# Editing a minibinder against ribonuclease P protein component

The target is ribonuclease P protein component from the Parcubacteria group.

Target sequence: MLAKKYRLSANKDIQYVLKRGEIYFSPFFNIKILKNNLKNSRFCIVISTNISKKAVIRNRAKRQIRAIISKNITKISQNYDFIILTKPAVTVTAFKDLEKTFEFLLRKAGIWQ

Starting binder sequence: MSKEIFKKELGEELKEVFKKAKEESKHLDVIDSFEKEVFSELDEAYEFYQGFDDVDADDVSDEIRMKIFITFYVLEVGRILSLKLKEAEENQ

A model of the two together, with the target as the first chain:
């Protein structure tokens, strides 16, 4: 479970990331990333029902993304806001491959330690 | 959010993507063809938006949910268009 301090939830903060953040594309999720003025990074995870109409499947995908973040939180630079939009392929991809792709995007962004 | 508000907001963002592409590239036939395809799919985009219901945040408004969806949708269209234009340059 992702601690409350790592949640990006305020409407104004989300709008700012949408407007100013840099976009990173992948087959499993697209991520918008923006430096913040806080001591920790914050994450907004977005799951679409076009991934699956079954809530169980959508909730599993959300848990996998949260688990990737929690497992690697000390390796992620701590001054960034993230909006993560999942794509349908996430539901048929192994956790290990999702994790590798997440690391790859963050290395590309220069924020993986 | 209503279908008409969604299609207007998405349409306005998409028009800017295609306007900029037409200013920067001579491959107008590729741009026009893709633009026609994208605008023929706005009803389908709305259906995908209606499935866009699970944000991991307590206070996200319907307006912000729509803005998240539209932003990523338009960015994906822009990415696909860029790939199509790169391919057209390479086949020239």

All structures and binding changes here come from computation, not experiment.

## Trial 1

What does phenylalanine in place of the binder's Ile68 do, where helix 3 meets target Ile14, Leu18 and Val46?

The variant is a far poorer predicted binder, and the model cannot place it reliably. The ring is probably too bulky for this hydrophobic patch.

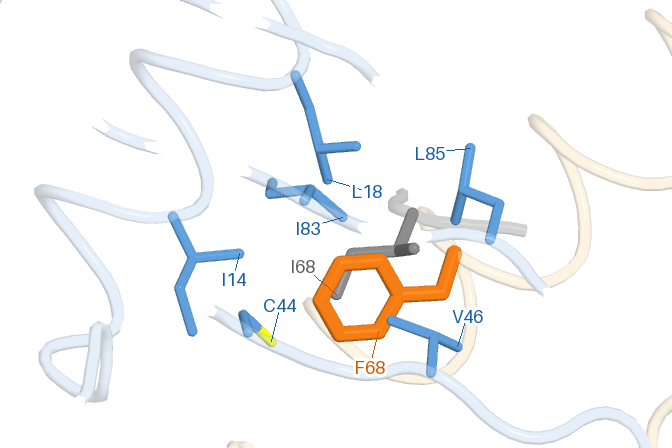
Phenylalanine (orange) in place of binder Ile68 (gray), with target residues including Ile14, Leu18 and Val46 in blue. Throughout, dashed lines are the polar contacts of just the one model drawn; only those that persist from model to model count as bonds in the text.

## Trial 2

Binder Glu76, in helix 3, hydrogen-bonds to target Asn30 and forms a salt bridge with target Lys87. How does tyrosine fare in its place?

It is predicted to be harmful. Tyrosine only grazes target Phe25, which binder Leu75 stops touching. Losing both polar links is the likely cost.

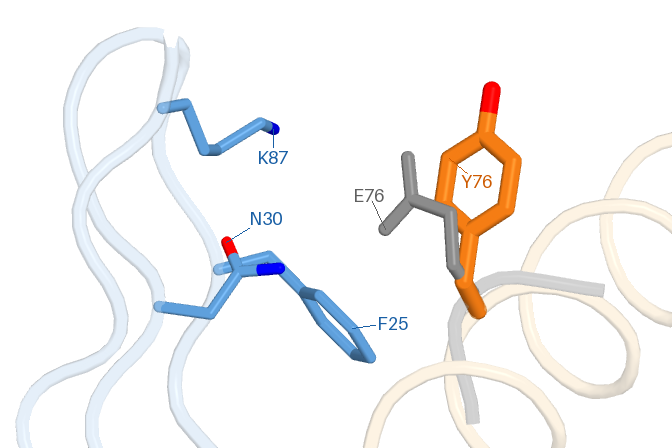
Tyrosine in place of binder Glu76, with target Phe25, Asn30 and Lys87.

## Trial 3

What about methionine in place of binder Thr71, a helix 3 residue resting against target Leu18 and Lys32?

By the model, binding becomes much less likely, and no dependable arrangement emerges. The longer side chain may lack room.

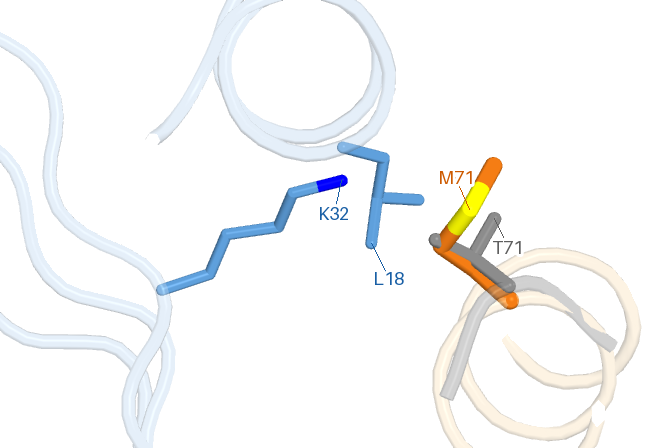
Methionine in place of binder Thr71, with target Leu18 and Lys32.

## Trial 4

Binder loop residue Asp56 pairs backbones with target Ile45, touches target Ile45 and Lys62, and forms a salt bridge with target Arg66. What happens with phenylalanine in its place?

The edit is predicted to be harmless, but offers no gain and is not kept. Phenylalanine merely brushes Ile45 and Lys62. A new hydrogen bond between binder Lys67 and target Gln15 may offset the losses.

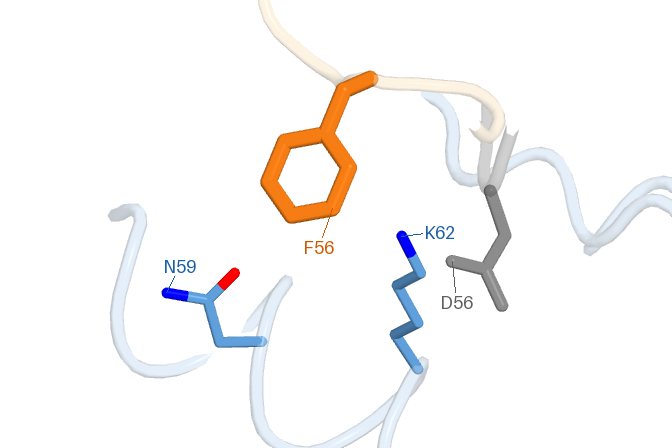
Phenylalanine in place of binder Asp56, with target Asn59 and Lys62 and the old binder overlaid on the new pose.

## Trial 5

Phe72, in binder helix 3, nestles among target Leu18, Ile23, Asn30, Ile83 and Leu85. What does serine do in its place?

This variant is predicted to bind more weakly, and its position on the target is uncertain. Small, polar serine presumably leaves this mostly hydrophobic site unfilled.

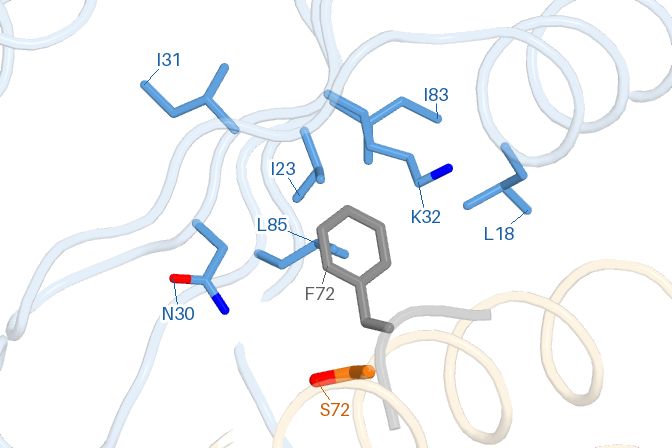
Serine in place of binder Phe72, with target residues including Leu18, Ile23, Ile83 and Leu85.

## Trial 6

How does aspartate in place of binder Phe48 fare, where helix 2 lies against target Asn50?

It is predicted to be helpful, and the variant becomes the parent sequence. Aspartate touches target Thr49 and Asn50 only lightly, so contacts do not explain the gain. This polar spot may simply suit a polar neighbor.

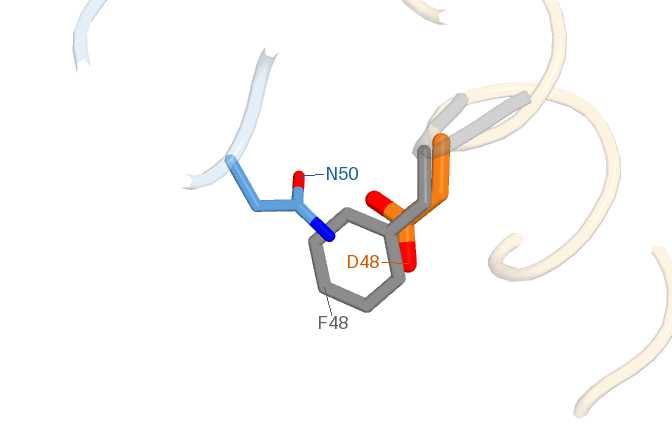
Aspartate in place of binder Phe48, with target Asn50.

## Trial 7

Gly51, in binder helix 2, hydrogen-bonds through its backbone to target Thr49. What follows from lysine in its place?

The result is a poorer predicted binder than the parent sequence. The hydrogen bond survives, leaving the cause unclear.

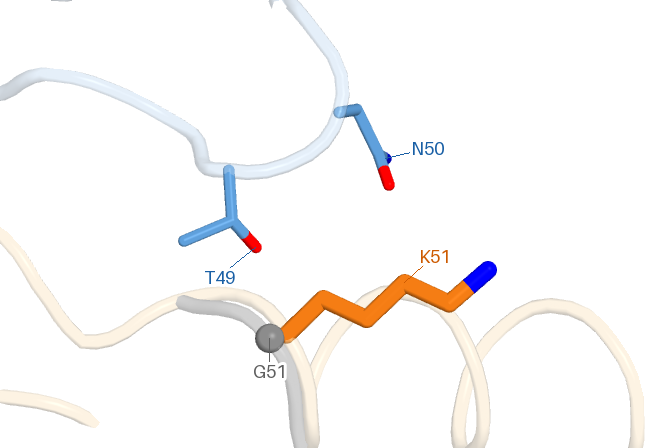
Lysine in place of binder Gly51, with target Thr49 and Asn50.

## Trial 8

What does glutamine do in place of binder Thr71, which lies against target Leu18 and Lys32?

The design is predicted to bind more weakly. Glutamine keeps both contacts and adds hydrogen bonds to Lys32 and the Leu18 backbone. However, binder Asp56, Phe72 and Leu75 lose their packing against target Ile45, Leu18 and Lys32, respectively. As with methionine, extra length seems to disturb the fit.

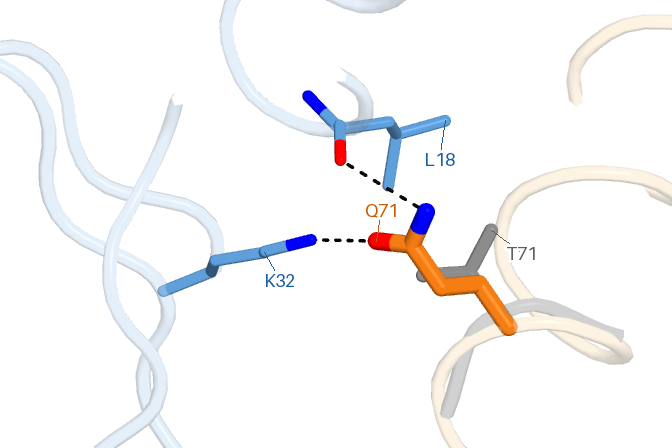
Glutamine in place of binder Thr71, with target Leu18 and Lys32.

## Trial 9

In binder helix 3, Ile64 touches target Asn11, Ile14 and Gln15, while Arg79 leans on target Phe25. What happens with threonine in place of Ile64 and histidine in place of Arg79?

The variant is predicted to bind more tightly and becomes the parent sequence. Threonine hydrogen-bonds to Asn11 and Gln15 while still touching Ile14, and histidine stays against Phe25. Binder Ser61 gains a hydrogen bond to target Asn11, and binder Lys67 meets target Gln15. The added hydrogen bonds plausibly help, but neither edit can be credited alone.

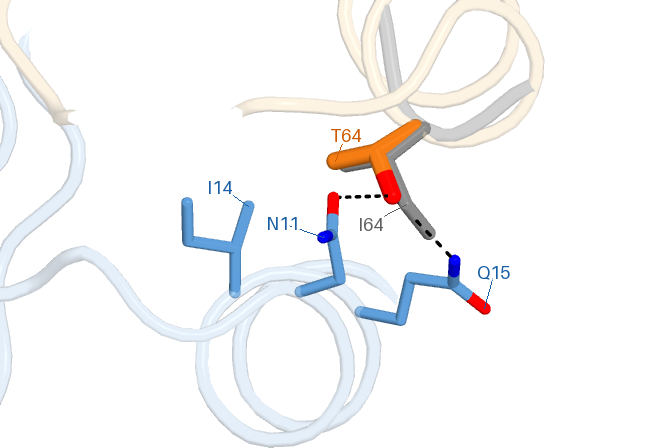
Threonine in place of binder Ile64, with target Asn11, Ile14 and Gln15.

## Trial 10

What about phenylalanine in place of binder Glu76, the polar partner of target Asn30 and Lys87?

It is predicted to be very harmful. Like tyrosine, it only skims target Phe25, suggesting that an aromatic ring cannot make up for the carboxylate's hydrogen bond and salt bridge.

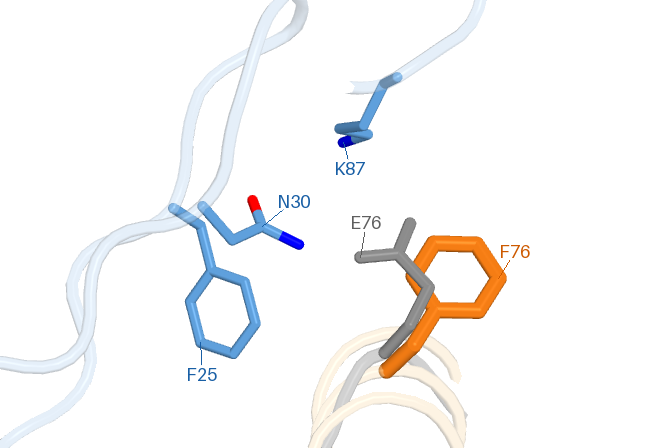
Phenylalanine in place of binder Glu76, with target Phe25, Asn30 and Lys87.

## Trial 11

Binder loop residue Asp54 sits against target Ile47, pairing with its backbone, and forms salt bridges with target Arg58 and Lys62. How does valine fare in its place?

It gives a better predicted binder and joins the parent sequence. Valine scarcely reaches target Cys44 and Ile45, and binder Ile68 loses target Val46. But binder Asp53 now pairs backbones with target Ile47, and binder Val55 pairs with and rests against target Ile45. The gain probably comes from the loop realigning along the target's strand.

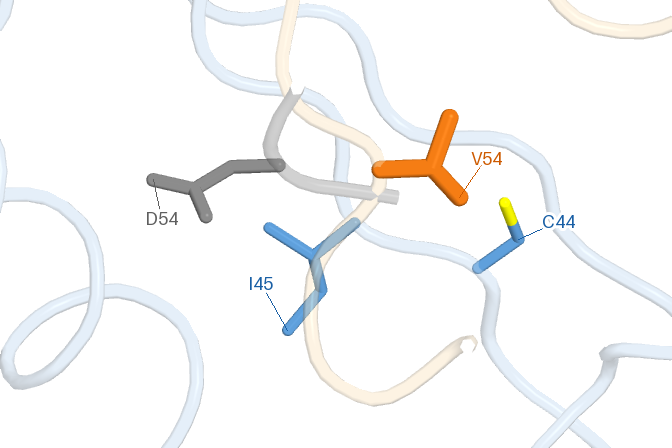
Valine in place of binder Asp54, with target Cys44 and Ile45 and the old binder overlaid on the new pose.

## Trial 12

Binder Phe72 now touches target Leu18, Ile23, Asn30, Lys32, Ile83 and Leu85. What does valine do in its place?

By the model, this design is far less likely to bind. Valine reaches only Leu85. Some contacts form elsewhere, but binder Phe52, Asp53 and Val55 lose others. Taken with serine, this suggests the site needs bulk as well as hydrophobicity.

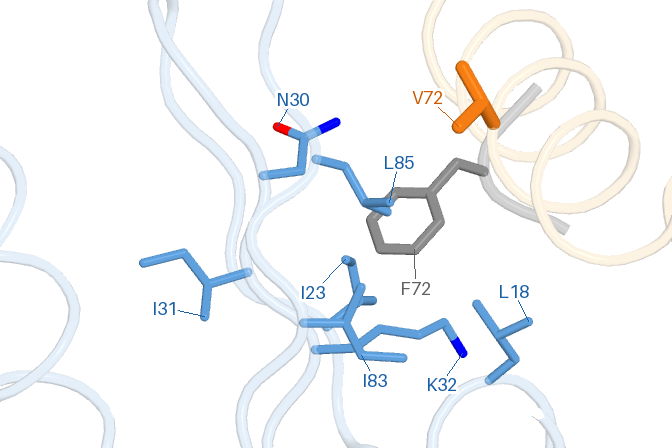
Valine in place of binder Phe72, with target residues including Leu18, Ile23, Ile83 and Leu85.

## Trial 13

What comes of tyrosine in place of binder Glu47, a helix 2 residue that just brushes target Thr49?

Predicted binding is essentially unchanged, and the parent sequence stays. Tyrosine finds no consistent target contact, so this position probably contributes little.

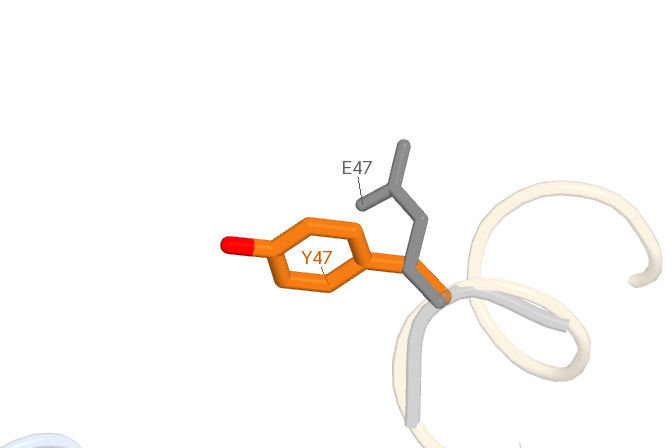
Tyrosine in place of binder Glu47, with no target residue near enough to show.

## Trial 14

Binder loop residue Ser61 hydrogen-bonds to target Asn11, and binder Leu75, in helix 3, touches target Ile23, Phe25 and Lys32. What happens with threonine in place of Ser61 and isoleucine in place of Leu75?

Together they are predicted to be harmful. Threonine keeps the hydrogen bonds and adds packing against Asn11, while isoleucine loses Lys32. Branching near the backbone may fit less well at either site, but the effects cannot be separated.

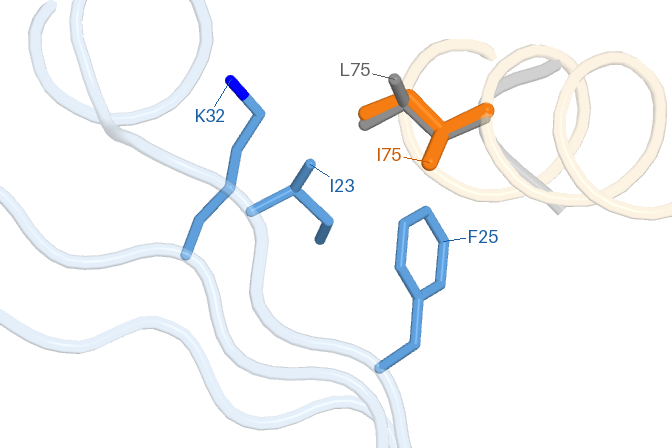
Isoleucine in place of binder Leu75, with target Ile23, Phe25 and Lys32.

## Trial 15

How does tyrosine fare in place of binder Val60, a loop residue in faint contact with target Ser9, Asn11 and Ile14?

It makes a poorer predicted binder. Tyrosine only grazes Asn11, and binder Ser61 loses a hydrogen bond to that residue, perhaps because the ring nudges the loop.

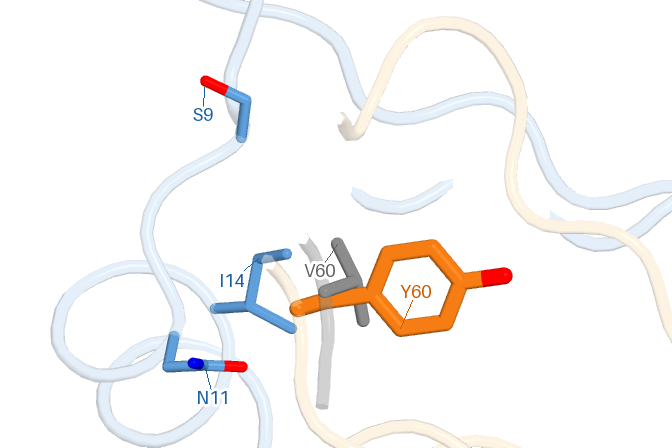
Tyrosine in place of binder Val60, with target Ser9, Asn11 and Ile14.

## Trial 16

Binder loop residue Phe52 lies against target Val46, Ser48 and Leu85. What does leucine do in its place?

The edit is predicted to be helpful and is kept. Leucine retains Val46 and Ser48 but gives up Leu85. Binder Ile68 regains target Val46, while binder Thr64 loses packing against target Asn11. The smaller side chain may let helix 3 settle better.

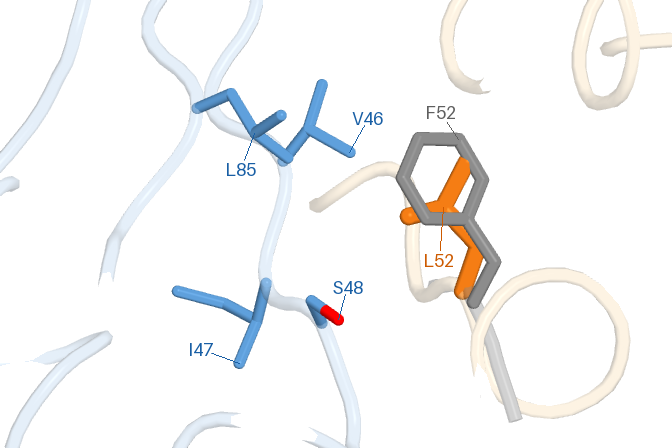
Leucine in place of binder Phe52, with target Val46, Ile47, Ser48 and Leu85.

## The final design

The best design carries Asp48, Leu52, Val54, Thr64 and His79, and is a far better predicted binder than the start, with a confidently modelled interface.

Final sequence: MSKEIFKKELGEELKEVFKKAKEESKHLDVIDSFEKEVFSELDEAYEDYQGLDVVDADDVSDETRMKIFITFYVLEVGHILSLKLKEAEENQ

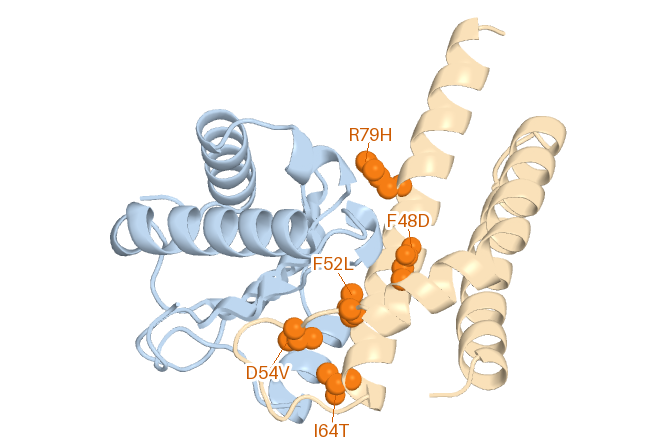
The final complex, with the target pale blue, the binder pale orange and side chains that differ from the start as orange spheres.

## What this target wants

The predictions favor a helix anchored by binder Ile68, Phe72 and Leu75 on the hydrophobic surface around target Leu18, Ile23, Val46 and Leu85. They prefer an aliphatic side chain at binder position 68, a short one at 71, a large ring at 72 and a carboxylate at 76, facing target Asn30 and Lys87. Binder Thr64 and His79 are favored as a pair, the former joining Ser61 in hydrogen-bonding to target Asn11.

They also favor a binder loop that pairs backbones with target Ile45 and Ile47, with leucine at 52, valine at 54 and aspartate nearby at 48.

By the model, the things to avoid in the binder are aromatic rings at 60, 68 and 76, longer side chains at 71, small ones at 72, lysine at 51, and Thr61 combined with Ile75.